Researcher: The target is a DinB family protein from Flavobacteriales, possibly a single domain of it.

Target sequence: MPLLQQIEFLEKVIPSANKINLSVSDKRVDWHIDHSLKVIIYTSKALIASNPEDYKWKFNKWRFIIFIKGSFPRGKAKAPKRVTPKEIITTTEIQEQLAEAKELVINLKNLPKKSNFEHPIFGMLKRDKSITFIGMHTQHHINIINDILKV

Starting nanobody, numbered sequentially along its chain: QVQLQESGGGLVQPGGSLRLSCAASGLTLRIPLMGWFRQAPGKEREFVAMISIKSGSTDYADSVKGRFTISRDNGKNTVYLQMDSLKPEDTAVYYCAADTGKEPPDTGTNELDSWGQGTQVTVSS

In silico complex, binder last:
């Protein structure tokens, strides 16, 4: 599952947690790690808790545009508070989130196909679209981390 | 400032075919997204089909998959809706719609920003 590999990458870059490159991002590497893990955990828990019978497809232009493109634009949106890192981000909190994220993602494909997650921009996403969303979002931040660390 | 003009509507028997056209004109010539919606009397407007002008990728409402085909004219801001195996339930005013791509996701709306006047499609025995 590509998501497990992305989580492993986030773990591997913890030693660089305090690094920053203002020409790339106004956030340190730890912010990007923590935010990515929060989104993985939040979306995964929403899918697990959902009722598949509640899924209703609706047209959404931004979902159509972004999922065709396969990537998020940089610097266009602020993180919602529920997935925004605290001002102080501890290694203990990152390690706990890594463990939780790994556990949650290995079983996502076992959920009903109409398990669902409500995204504030894209609307209601089914299981597979939600997994794709997490992968795209995590990859977006991995790319930023790599650009911060480019040496 | 995009203007959309639909054509091709009309009366057809069940099982028949129609082809709708939508031509875009105006100050902005780059239209990343065009598609079709329909509204039957007493019902809410519903999605029918969408095409990315740049990539050619399409999406359809479940109710029309396998019967309707959206396509584009390369080099023009024109899209077509080929409607085959028409049913009385397809009777509606069909609207062409477009998005000019002027807003990012966090500040834009999910609504398309340009709409045509509509063309009537009537399927009756």
């Amino acid at each position: 599952m590509p998501l497990l590999q992305q989580i492993e990458f986030l773990e591997k870059v913890i030693p660089s947690a305090n690094k920053i490159n203002l020409s790339v991002s106004d956030k340190r590497v730890d912010w990007h790690i923590d935010h990515s893990l929060k989104v993985i955990i939040y979306t995964s828990k929403a899918l697990i808790a959902s009722n598949p019978e509640d899924y209703k497809w609706k047209f959404n232009k931004w979902r159509f545009i972004i999922f065709i493109k396969g990537s998020f634009p940089r610097g266009k949106a602020k993180a919602p508070k529920r997935v925004t890192p605290k001002e102080i981000i501890t290694t203990t909190e990152i390690q706990e989130q890594l463990a939780e994220a790994k556990e949650l993602v290995i079983n996502l494909k076992n959920l009903p196909k109409k398990s669902n997650f409500e995204h504030p921009i894209f609307g209601m996403l089914k299981r597979d679209k939600s997994i794709t969303f997490i992968g795209m979002h995590t990859q977006h931040h991995i790319n930023i981390i790599n650009d911060i660390l480019k040496v | 400032q995009v203007q959309l003009q639909e054509s091709g509507g009309g009366l057809v028997q069940p099982g028949g075919s129609l082809r709708l056209s939508c031509a875009a004109s105006g100050l902005t010539l780059r239209i990343p997204l065009m598609g079709w919606f329909r509204q039957a009397p007493g019902k809410e407007r519903e999605f029918v089909a969408m095409i990315s002008i740049k990539s050619g990728s399409t999406d359809y409402a479940d109710s029309v998959k396998g019967r309707f085909t959206i396509s584009r004219d390369n080099g023009k801001n024109t899209v077509y809706l080929q409607m085959d195996s028409l049913k009385p339930e397809d009777t509606a005013v069909y609207y062409c719609a477009a998005d000019t791509g002027k807003e990012p996701p966090d500040t834009g709306t999910n609504e398309l920003d340009s709409w045509g006047q509509g063309t009537q499609v009537t399927v009756s025995s």

Modeller: All structures and effects of sequence changes here are inferred by computation, not measured.

Researcher: In the binder's CDR2, S57M replaces a serine resting against the target's Ile68. Is the prediction better, worse or a tie?

Modeller: A tie, so the parent stays. Methionine also rests against Ile68, and its extra length finds no new partner.

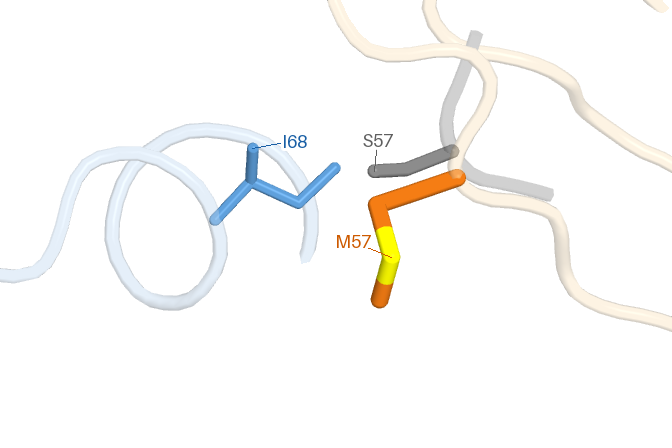
S57M beside target Ile68, with the old side chain gray, the new one orange and target residues blue. Here and below, any dashes link polar atoms that lie close in one sampled model; some don't hold up in repeat predictions, and the text doesn't count them.

Researcher: Take S57T with P105Y, T109H and N110F in CDR3. The serine touches target Ile68, Pro105 and Thr109 meet target Trp62, and Asn110 hydrogen-bonds to target Asn60 and Ile121. Is predicted binding more or less avid?

Modeller: Less avid, with no reliable pose. Phenylalanine cannot make asparagine's side-chain hydrogen bonds, and the new rings may crowd the loop, but no replacement can be singled out.

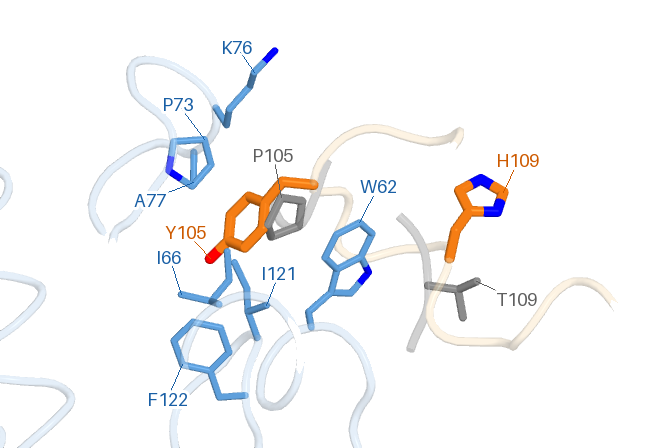
P105Y and T109H near target Trp62, Ile66, Pro73, Lys76, Ala77, Ile121 and Phe122.

Researcher: S52H changes a CDR2 serine that only grazes target Phe64 and Ile68. Can it be regarded as beneficial?

Modeller: Yes, it is predicted to be, and this variant becomes the parent. Histidine packs against both helix residues, probably filling space that serine leaves empty. Elsewhere, binder Leu33, Asp59 and Asn110 gain contacts with target Lys61, Trp57 and Trp62 respectively, while binder Phe37 loses target Phe59.

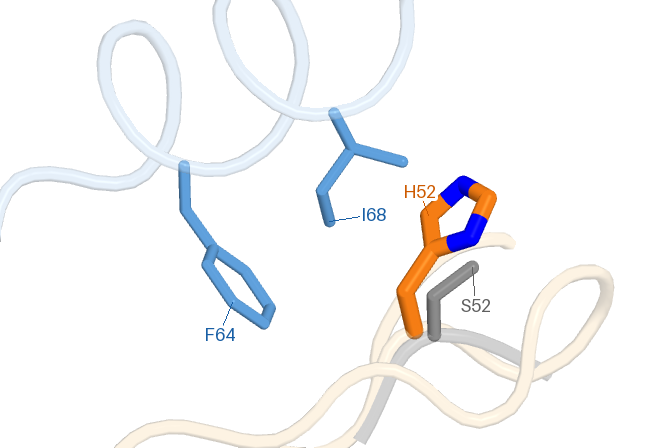
S52H beside target Phe64 and Ile68.

Researcher: Binder Thr109 makes backbone hydrogen bonds to target Lys61 and Trp62. Does T109I help or hurt?

Modeller: Neither, in the prediction, so threonine stays. The Trp62 bond survives and the Lys61 bond goes, as do the new contacts of binder Asp59 and Asn110. Bonding through the backbone may make this position tolerant.

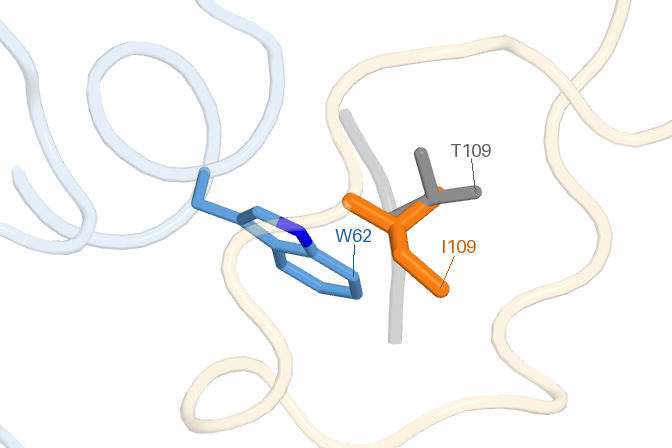
T109I beside target Trp62.

Researcher: Consider L33V, M50T, D59N and P104T. CDR1's Leu33 touches target Lys61, Phe64 and Ile65. In CDR2, Met50 and Asp59 share target Phe64 and touch target Phe59 and Trp57 respectively. CDR3's Pro104 skims target Trp62. What is the expected outcome?

Modeller: Probably much diminished binding, with no dependable pose. Losing methionine's reach across the target's phenylalanines could matter, though these replacements cannot be separated.

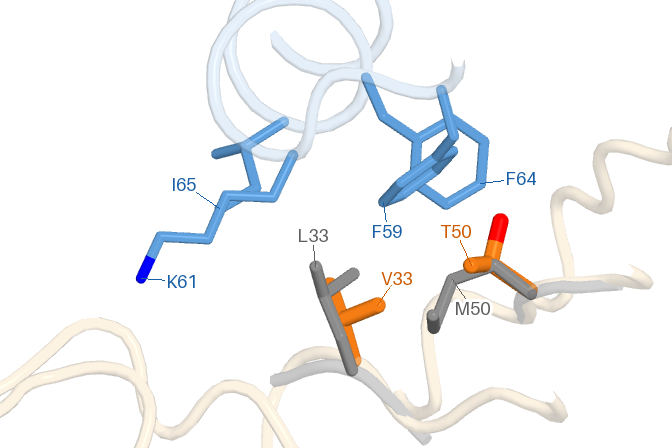
L33V and M50T laid onto the parent's pose, near target Phe59, Lys61, Phe64 and Ile65.

Researcher: Gly108 in CDR3 has no lasting contact with the target. What happens to binding with G108D?

Modeller: It is predicted to deteriorate sharply, and the pose becomes uncertain. Contacts don't explain this; perhaps a negative charge is poorly accommodated here.

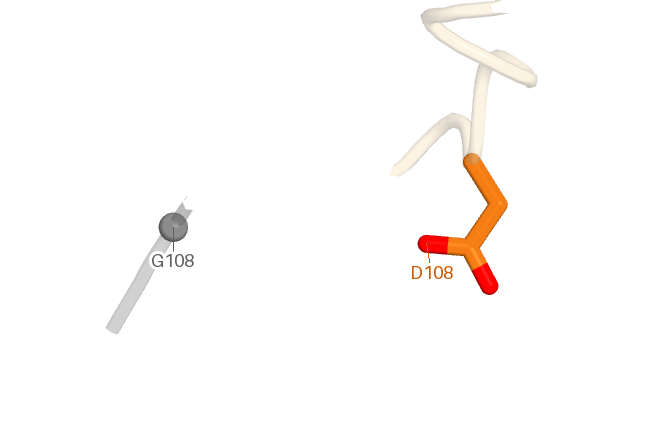
G108D laid onto the parent's pose, with no target residue close enough to draw.

Researcher: How would you tag the variant with L33Y, S57T, T58V and L112N? Binder Leu33 meets target Lys61, Phe64 and Ile65, the serine meets Ile68, and the threonine brushes Phe64. CDR3's Leu112 holds no stable contact.

Modeller: Predicted far worse, without a trustworthy pose. Tyrosine may be too bulky against the helix, although the other replacements could be responsible.

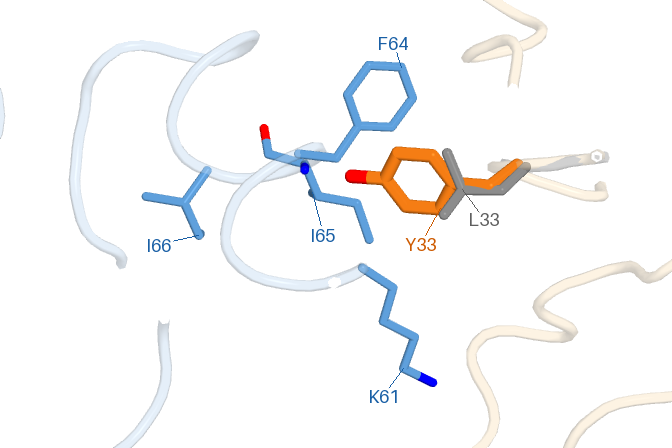
L33Y laid onto the parent's pose, near target Lys61, Phe64, Ile65 and Ile66.

Researcher: L112R alone changes that same loosely engaged Leu112. Would the variant bind more or less avidly than the parent?

Modeller: Less avidly, by prediction. Arginine finds no stable contact either, and the binder sits differently. Leucine may help shape CDR3.

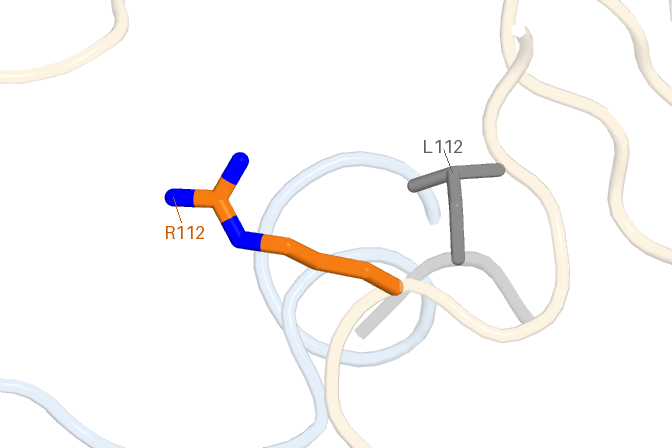
L112R with the parent binder laid onto the new pose, and no target residue close enough to draw.

Researcher: T109N revisits the threonine whose backbone bonds to target Lys61 and Trp62. Is it beneficial?

Modeller: Yes, the prediction improves, and this becomes the parent. Asparagine keeps only the Trp62 bond, as isoleucine does, so the contacts don't account for the gain.

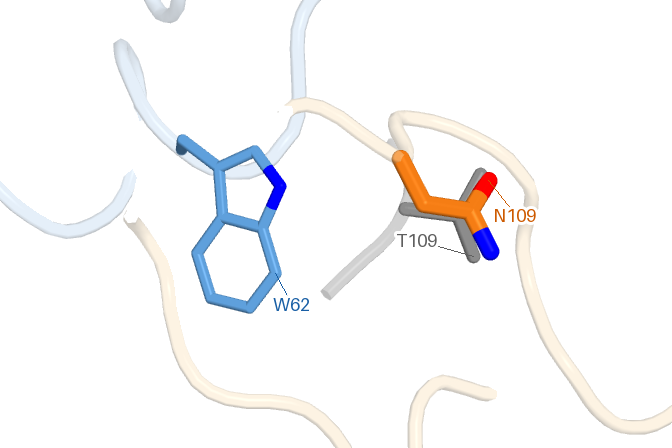
T109N beside target Trp62.

Researcher: In this parent, Gly108 just brushes target Ile121. Does G108W help or hurt?

Modeller: It is predicted to help, and is carried forward. Tryptophan packs against target Trp62, Ile66, Pro73, Lys76, Ala77 and Ile121, and hydrogen-bonds to the Lys76 backbone. Binder Asn109 regains the Lys61 bond, while binder Asp106 loses Ala77. The ring seems to fill a largely hydrophobic hollow, which could also explain why aspartate fares badly.

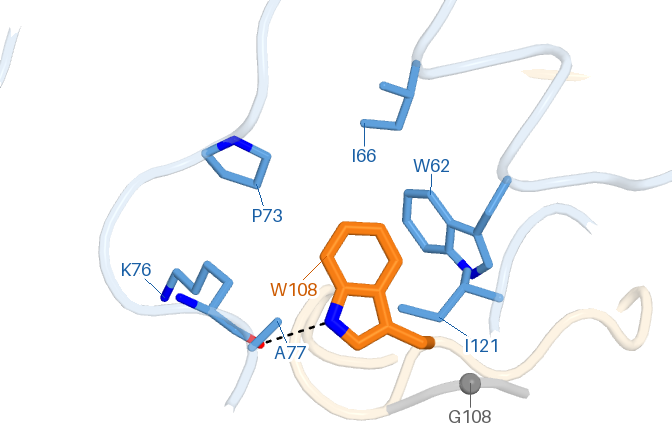
G108W with the parent binder laid onto the new pose, among target Trp62, Ile66, Pro73, Lys76, Ala77 and Ile121.

Researcher: What do you expect from L33V, D59T, P105V and D106E? Binder Leu33 touches target Lys61, Phe64 and Ile65, and binder Asp59 touches target Trp57, Phe59 and Phe64. In CDR3, Pro105 grazes target Trp62 and Asp106 meets target Lys76.

Modeller: Probably improved binding, and all are kept. Val33 gives up Lys61 and Thr59 gives up Trp57, but Val105 packs on Trp62 and Lys76, and Glu106 forms a salt bridge with Lys76. Binder Phe37 recovers target Phe59. Glutamate's reach and less charge beside the aromatic rings may both contribute, though neither is isolated. L33V, earlier part of an unfavorable combination, is tolerated here.

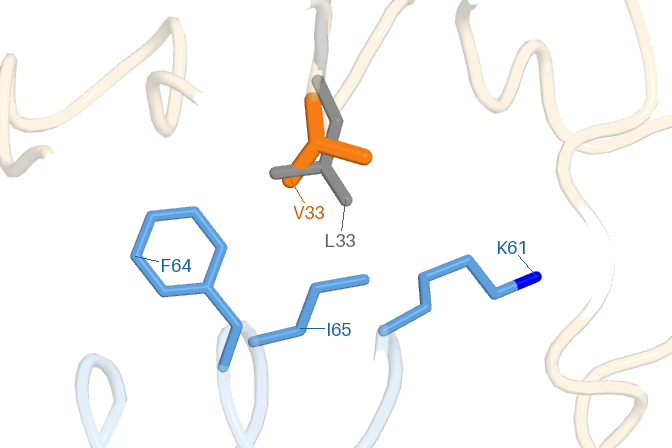
L33V near target Lys61, Phe64 and Ile65.

Researcher: What happens with V33W, H52W, T59F and N110Q? The binder's valine, histidine and threonine surround target Phe64, also touching Ile65, Ile68 and Phe59 respectively. Binder Asn110 hydrogen-bonds to the target backbone at Lys61, Trp62 and Ile121.

Modeller: Predicted binding deteriorates greatly, and no convincing pose emerges. Large rings may overfill the space around Phe64, or glutamine may overshoot asparagine's partners.

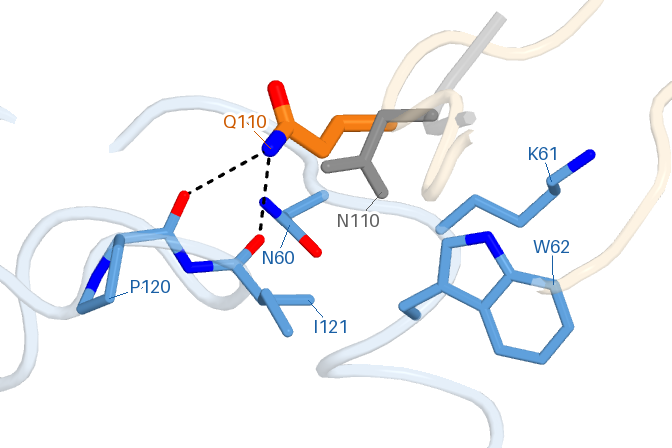
N110Q near target Asn60, Lys61, Trp62, Pro120 and Ile121.

Researcher: Binder Leu112 now lightly touches target Phe59 and Lys61. Is L112I better, worse or a tie?

Modeller: Predicted worse. Isoleucine packs on Lys61, and binder Glu103 picks up target Trp62 and Pro73, but Val105 and Glu106 lose their packing. Branching nearer the backbone may rearrange CDR3, again suggesting that leucine supports the loop.

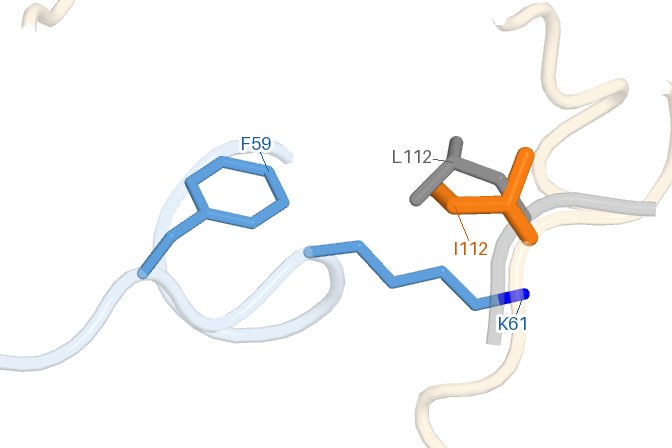
L112I near target Phe59 and Lys61.

Researcher: CDR3's Asp99 packs against target Lys61 and forms a salt bridge with it. Is the D99Y variant more or less avid?

Modeller: Far less avid, in the prediction, with no settled pose. Tyrosine removes the charge pairing and adds bulk, and either could disrupt the fit.

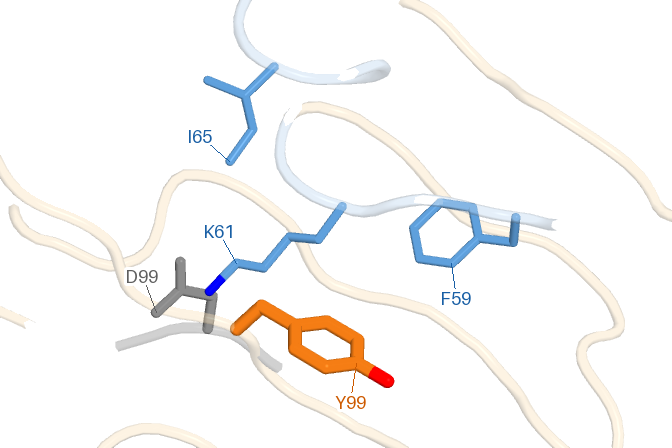
D99Y laid onto the parent's pose, near target Phe59, Lys61 and Ile65.

Researcher: Are S57D, T58V, E106V and N110S beneficial together? The binder's serine meets target Ile68, its threonine skims Phe64, its glutamate pairs with Lys76, and its asparagine bonds to the backbone of Lys61, Trp62 and Ile121.

Modeller: No, they are predicted to be detrimental. Binder Asp57 and Val58 keep the old contacts. Val106 still touches Lys76 but cannot form a salt bridge, and Ser110 only grazes asparagine's partners. Those lost polar interactions are plausible causes, though their shares are unknown.

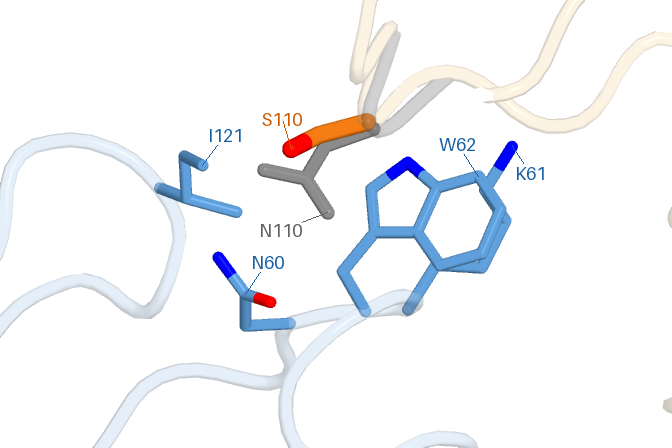
N110S near target Asn60, Lys61, Trp62 and Ile121.

Researcher: D99E lengthens the aspartate paired with target Lys61 and retains its charge. Does it help or hurt?

Modeller: It is predicted to hurt badly, leaving no reliable pose. Charge alone seems insufficient: together with the tyrosine result, this suggests the position needs aspartate's short reach.

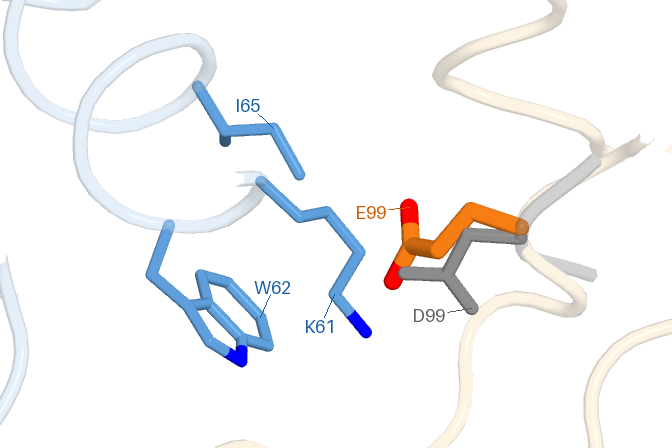
D99E laid onto the parent's pose, near target Lys61, Trp62 and Ile65.

Researcher: Which design is best overall?

Modeller: The one carrying L33V, S52H, D59T, P105V, D106E, G108W and T109N. It has a confidently modelled interface and is predicted to bind far better than the starting nanobody.

Final sequence: QVQLQESGGGLVQPGGSLRLSCAASGLTLRIPVMGWFRQAPGKEREFVAMIHIKSGSTTYADSVKGRFTISRDNGKNTVYLQMDSLKPEDTAVYYCAADTGKEPVETWNNELDSWGQGTQVTVSS

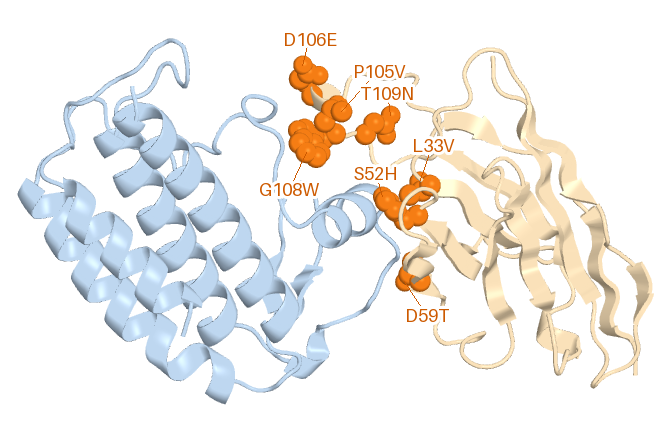
The final complex, with the target pale blue, the binder pale orange and side chains that differ from the start as orange spheres.

Researcher: What does this target want from a binder?

Modeller: The predictions favor moderately sized side chains around the target's Phe64, Ile65 and Ile68, supplied by binder Val33, Met50, His52 and Thr59. Framework Phe37 and Phe47 cover target Phe59, with Phe47 also reaching target Trp57.

In CDR3, they favor tryptophan at 108, in the hollow between target Trp62, Ile66, Pro73, Ala77 and Ile121, with Val105 packing nearby. Acids meet the target's lysines: specifically aspartate at 99 for Lys61 and, less certainly, glutamate at 106 for Lys76. Asparagine is preferred at 109, and Asn110 appears worth keeping for its bonds to the target backbone. Leucine suits 112 despite little direct contact.

The predictions argue against longer side chains at 99, aspartate at 108, and arginine or isoleucine at 112. Large aromatics at binder positions 33, 52 and 59, and replacing Asn110, also look unfavorable, though that evidence comes only from combined replacements.